Biochemist: Which surface of the target, a DUF6908 domain-containing protein from Pseudomonadota, does this antibody Fv cover?

Structural biologist: It sits over a short helix and the loops and strands around it. The structures and outcomes we discuss are all computed, so they are plausible but have not been checked by experiment.

Biochemist: Here is the target: MRKTIYETNYDRLIKLGVITNERAVPNQCRRSQVAGLMDWVVERLPHLDGVSGNDEGIAVSLAHYFEQNGDLCKDPEMVVLIYPSQRMAEAFTFEMSIPPIYQQVFPEPGKFHPQQRKELNSFLRQWLNNLIAQQHSLSE

And the starting antibody: VH: QVQLVQSGAEVKKPGASVKVSCKASGYVFTTDAFHWVRQAPGQGLEWMGRIFWYAGIAKYAPRLQDRVTMTRDTSTSTVYMELSSLRSEDTAVYYCARDDPKNRIYWGQGTTVTVSS VL: DVVMTQSPLSLPVTLGQPASISCKSSQSLDSNKGYPNLNWFQQRPGQSPRRLIYWVSDRDSGVPDRFSGSGSGTDFTLKISRVEAEDVGVYYCMQNRGQRWTFGQGTRLEIK

The two are predicted to dock like this:
Amino acid sequence: MRKTIYETNYDRLIKLGVITNERAVPNQCRRSQVAGLMDWVVERLPHLDGVSGNDEGIAVSLAHYFEQNGDLCKDPEMVVLIYPSQRMAEAFTFEMSIPPIYQQVFPEPGKFHPQQRKELNSFLRQWLNNLIAQQHSLSE
Amino acid sequence: QVQLVQSGAEVKKPGASVKVSCKASGYVFTTDAFHWVRQAPGQGLEWMGRIFWYAGIAKYAPRLQDRVTMTRDTSTSTVYMELSSLRSEDTAVYYCARDDPKNRIYWGQGTTVTVSS
Amino acid sequence: DVVMTQSPLSLPVTLGQPASISCKSSQSLDSNKGYPNLNWFQQRPGQSPRRLIYWVSDRDSGVPDRFSGSGSGTDFTLKISRVEAEDVGVYYCMQNRGQRWTFGQGTRLEIK
């Protein structure tokens, strides 16, 4: 049976080291640096854990930042919800500082935007594939 | 400078309702969570619930879920907690607390609610 | 529901001496494997609460290094290496697994 995009994005997060081989998501802010490429930063967002209505959801921020006039800008940031028991991950938000864009899959408990959900999870897949190809990794 | 400023003290009779406001100054992140915590005289802290800023999604303590409602007004940067069917044991200081995506917690000054006949 | 139990509930301490507060949870606090979501708060007399420690052992901004946290699973400890007069107040452990905050009963720290 074919894996869903949620299952394959979970596998990509393992490959990048966001999720450890022991199926844990470390609490520390972690940074992946590849020469000549934008840094990739991963942070736990415990205040968003369970935001989908599933209390087992673990929230992380995945972000590229750049500086503009001393300000730290997002390009982009995505909040991703990780479900280790189900081996799934899904996009929750997408944000950019320039141009200012904010998108959210779950506007209310139990409700979502079907097209935006599809688009953000597809973007997440593409972005994670690019990070893998660029040799980003949070594994030691 | 982030500040949370709460509405003033309230005196209520049993059976009434009270609505406490908490106004945030400065930038409020889309994913901020606002919590309400109360403290009866001489007692510890009791969590009442939390509301997400942009999503407006609330979760309540099971003991209070039948009587508490949390809302927010993005145009005034204000969150509200309403407690109905007040009893004398609801006499407490009510705090709002803001939990943001930078793992920072800010507290309001507290609002004293007194329920007496 | 998770129950958080602190001991002692009253802690008189001589200035300059260490203090230790225990917090036990009725269930494991691991929201993901090996990473407990356990916090410590301080409430000085007449003030709002203030977070000291998060993730068991990480000090919040502006918290002096005489405060330290440790523990795992269901057993956690807050230590003050040398108590100062400004440390008078009530200390709470708090868990926030599942988007619910659960506080311990509080430990009242007083200077002898």

HC and LC mark the antibody's heavy and light chains, and numbering is sequential along each chain. What does HC D99W, in CDR-H3, do?

Structural biologist: Predicted binding is much weaker. The aspartate rests against target H47 in the helix, and with tryptophan the antibody has no reliable placement. The bulk may be hard to accommodate in this sequence, but there are no contacts to judge from. The starting design remains our baseline.

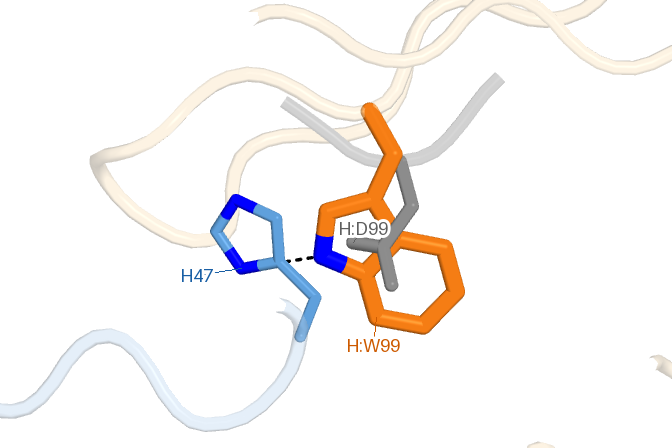
HC D99W beside target H47, with the old side chain gray, the new one orange and target residues blue. Each close-up shows one of several predicted models, with close polar atoms joined by dashes; the discussion ignores those that don't recur across predictions.

Biochemist: What about HC D32N, in CDR-H1?

Structural biologist: It weakens predicted binding. The aspartate has no consistent contact with the target, yet its neutral counterpart leaves the binding position uncertain. The charge might help organize the loop, though the contacts offer no explanation.

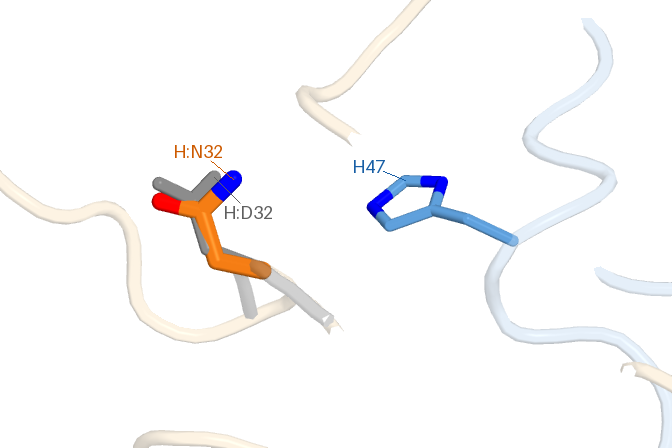
HC D32N near target H47, with the mutant laid onto the earlier design's pose.

Biochemist: And HC A55L, in CDR-H2?

Structural biologist: This mutant is predicted to bind more weakly. Alanine just grazes target Q104, F106 and P107, and the leucine version cannot be placed with confidence. Perhaps there is only room for a small side chain.

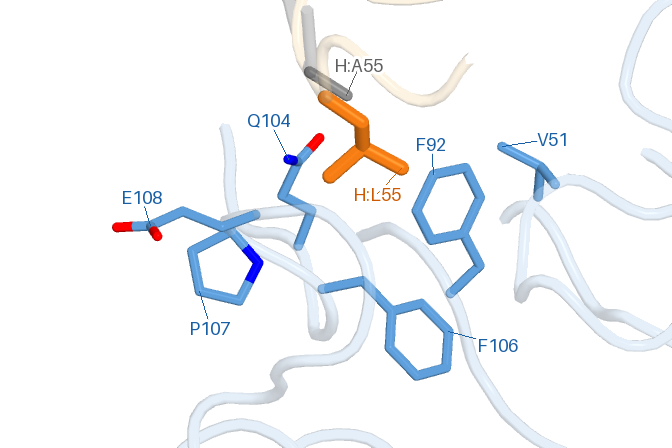
HC A55L with target residues including Q104, F106 and P107.

Biochemist: How does HC T30K, in CDR-H1, fare?

Structural biologist: Predicted binding is stronger. Threonine lies against target Y102. Lysine keeps that contact and adds a salt bridge to target E95, while neighboring HC T31 gains a hydrogen bond to target H47. A long side chain with a positive tip seems suited to lying along the ring and reaching the acid. This becomes the baseline.

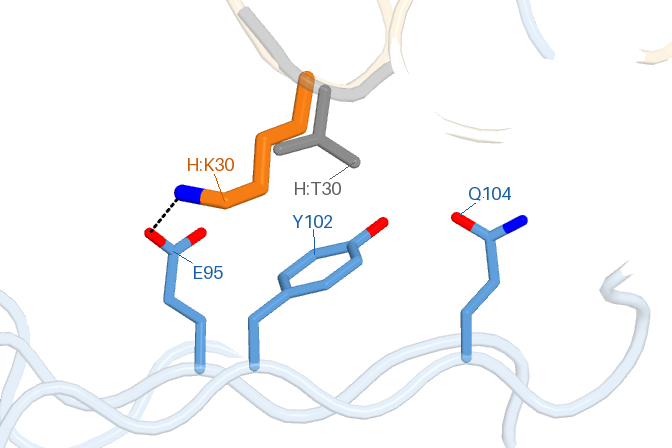
HC T30K with target E95, Y102 and Q104.

Biochemist: What happens with LC N32F, in CDR-L1?

Structural biologist: Binding is predicted to be far weaker. Asparagine nestles against target A24, V25 and I58 and hydrogen bonds to the V25 backbone. Phenylalanine's side chain cannot make that bond and may crowd the site. The mutant yields no dependable pose.

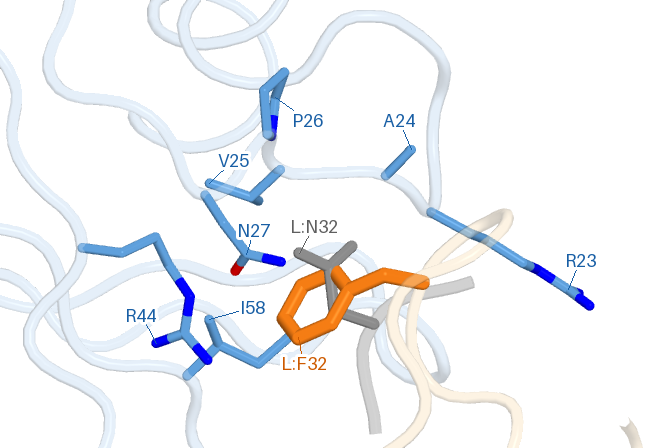
LC N32F with target residues including A24, V25 and I58.

Biochemist: And HC D99W on the current baseline?

Structural biologist: Now predicted binding is much stronger, and the substitution is carried forward. Where aspartate meets only target H47, tryptophan covers both P46 and H47, its broad face well suited to their rings. HC N103 also comes against target P46, and LC K33 against target A24. Only HC K30 distinguishes this from the earlier tryptophan mutant, so its salt bridge may steady an arrangement in which the large ring fits.

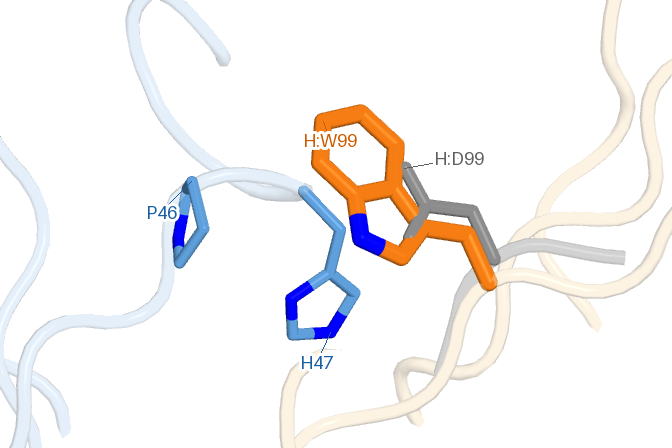
HC D99W with target P46 and H47.

Biochemist: What does LC K33G do in CDR-L1?

Structural biologist: Predicted binding is essentially unchanged. Lysine touches target A24 but sits near the likewise positive target R23. Glycine removes that charge and forms a hydrogen bond between its backbone and that of target V25. However, LC N32 loses its hold on target V25 and I58. The effects may cancel, and the baseline keeps lysine.

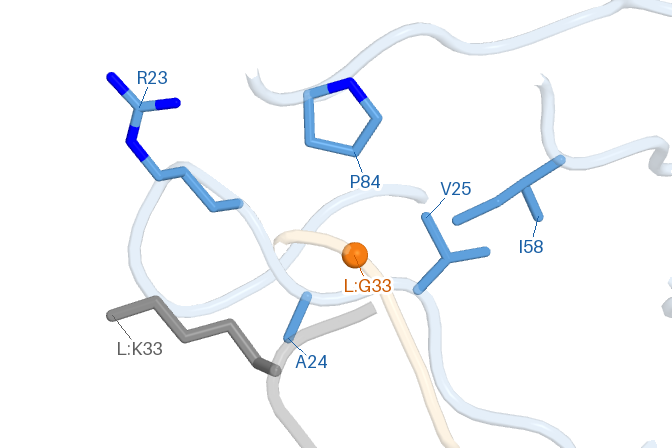
LC K33G near target R23, A24 and V25, with the old binder laid onto the new pose.

Biochemist: How about HC Y54I, in CDR-H2?

Structural biologist: That gives much weaker predicted binding. Tyrosine leans on target Y102, whereas isoleucine touches both Y102 and F92, so reaching another residue is no guarantee of a gain. Elsewhere, LC N37 loses a hydrogen bond to target D49, and LC Q99 parts from target V51. A branched side chain may be a poor substitute for the flat ring.

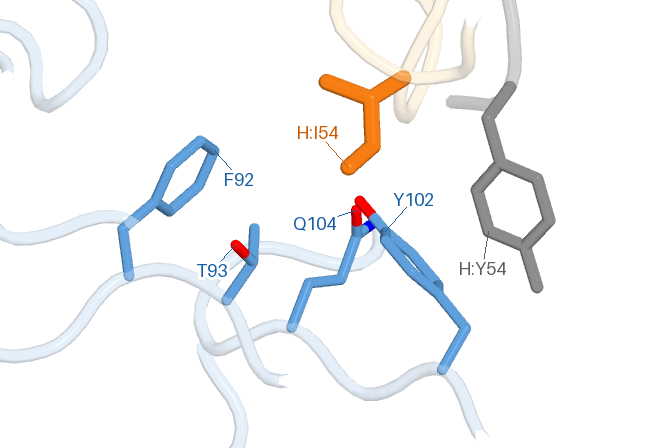
HC Y54I with target F92, T93, Y102 and Q104.

Biochemist: And HC W99S?

Structural biologist: Predicted binding weakens sharply. Serine only brushes target H47 and leaves P46, presumably being too small to span them. HC N103 also loses target P46, and the bond from LC N37 to target D49 disappears.

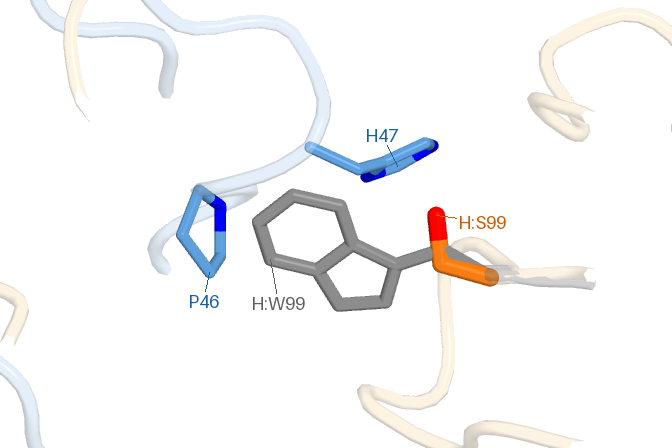
HC W99S with target P46 and H47.

Biochemist: What comes of HC A58T, in CDR-H2?

Structural biologist: Stronger predicted binding, which makes this the new baseline. Neither residue touches the target consistently, so any effect is probably indirect. LC K33 is no longer close to target R23, and LC N37 loses its bond to target D49. Both changes also occur in the previous two mutants, so the contacts don't explain the gain.

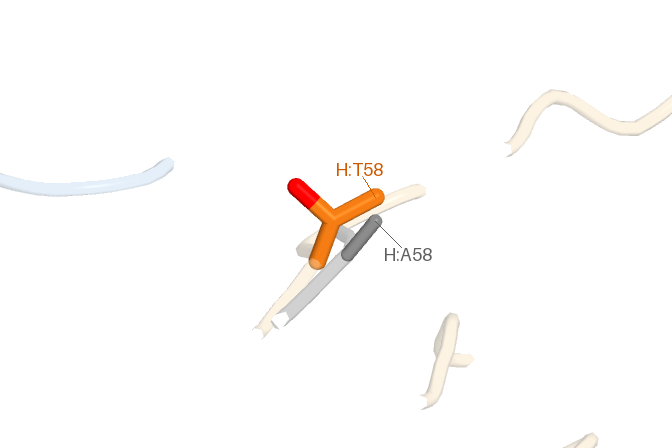
HC A58T, with no target residue close enough to be drawn.

Biochemist: How does HC W99M compare?

Structural biologist: Its predicted binding is far weaker. Methionine retains target H47 but not P46, LC N96 loses a hydrogen bond to the target P46 backbone, and LC K33 again approaches target R23. Being hydrophobic is apparently not enough without tryptophan's breadth.

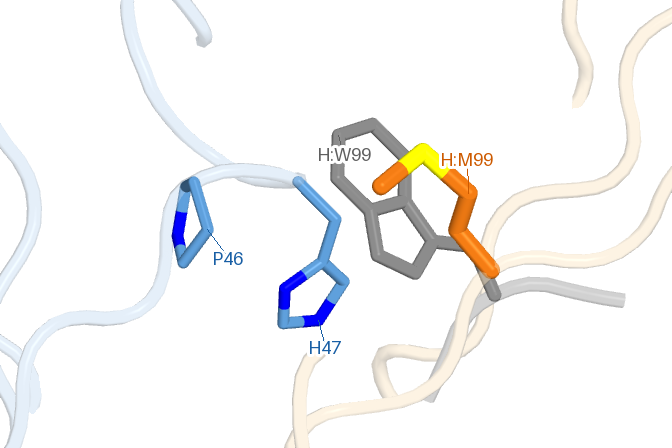
HC W99M with target P46 and H47.

Biochemist: And LC G98Y, in CDR-L3?

Structural biologist: The prediction is for much weaker binding. Glycine makes only glancing contact with target D55, and no trustworthy pose emerges with tyrosine. The ring may not fit, or the loop may need glycine's flexibility.

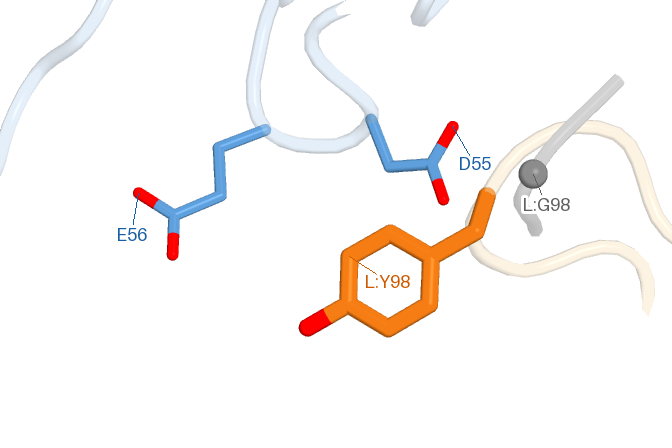
LC G98Y with target D55 and E56.

Biochemist: What about HC Y54R?

Structural biologist: It greatly weakens predicted binding. Arginine still meets target Y102, but LC Y35 loses target A24 and LC N96 loses its bond to the target P46 backbone. As with isoleucine, the losses fall on the other chain, suggesting that tyrosine helps seat the whole antibody.

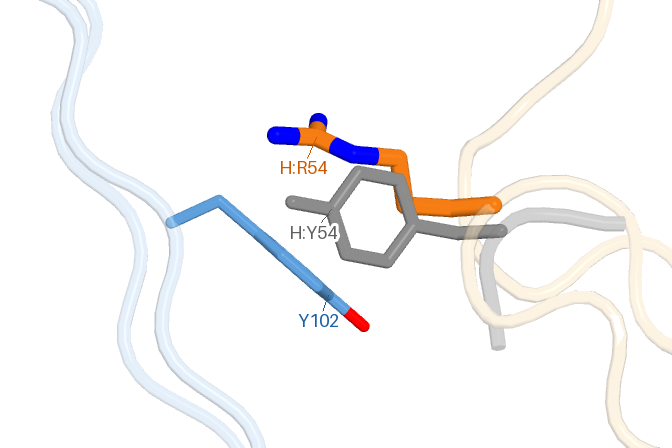
HC Y54R with target Y102.

Biochemist: What is the effect of HC P101I, in CDR-H3?

Structural biologist: Predicted binding is weaker. Both residues lie against target H47, but HC T31 loses a hydrogen bond to that histidine. Proline's rigid ring may help keep these partners aligned.

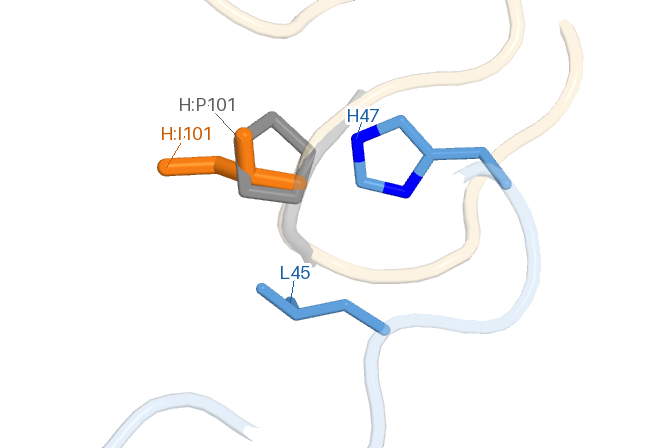
HC P101I with target L45 and H47.

Biochemist: And LC S31N, in CDR-L1?

Structural biologist: The mutant is expected to bind more weakly than the baseline. Either residue only skims target I58. LC N37 regains its bond to target D49, but LC Y35 loses target A24 and V25, perhaps because the larger side chain shifts the loop.

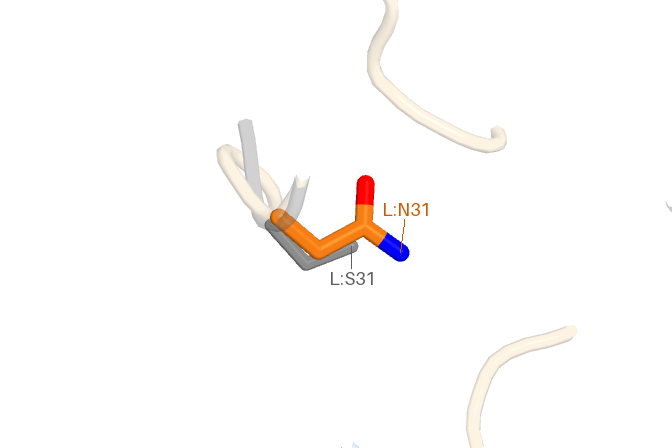
LC S31N, with no target residue close enough to be drawn.

Biochemist: Which design is best overall?

Structural biologist: The one carrying HC T30K + HC A58T + HC D99W, whose predicted binding is much stronger than the starting antibody's.

Its sequence is: VH: QVQLVQSGAEVKKPGASVKVSCKASGYVFKTDAFHWVRQAPGQGLEWMGRIFWYAGITKYAPRLQDRVTMTRDTSTSTVYMELSSLRSEDTAVYYCARWDPKNRIYWGQGTTVTVSS VL: DVVMTQSPLSLPVTLGQPASISCKSSQSLDSNKGYPNLNWFQQRPGQSPRRLIYWVSDRDSGVPDRFSGSGSGTDFTLKISRVEAEDVGVYYCMQNRGQRWTFGQGTRLEIK

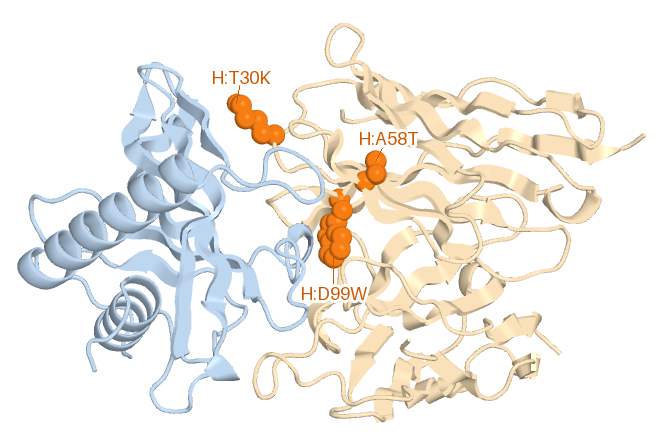
The final complex, with the target pale blue, the binder pale orange and side chains that differ from the start as orange spheres.

Biochemist: So what does this target want from a binder?

Structural biologist: The predictions favor enclosing its short helix. That means a broad aromatic at HC 99 over target P46 and H47, proline at HC 101, and HC F52 against target L48, with hydrogen bonds from HC T31, LC N96 and LC Q99.

On the strands, they favor lysine at HC 30 to pair with target E95, and tyrosine at HC 54 against target Y102. The tryptophan at HC 99 helps only once that lysine is present. At the loop around target V25, LC N32 supplies a compact hydrogen-bonding side chain and LC Y35 an aromatic surface. Threonine is preferred to alanine at HC 58, for unclear reasons.

They disfavor the bulkier replacements at HC 55, LC 31, LC 32 and LC 98, asparagine in place of HC D32, and giving up the rings at HC 54, HC 99 or HC 101, even for side chains that still reach the target.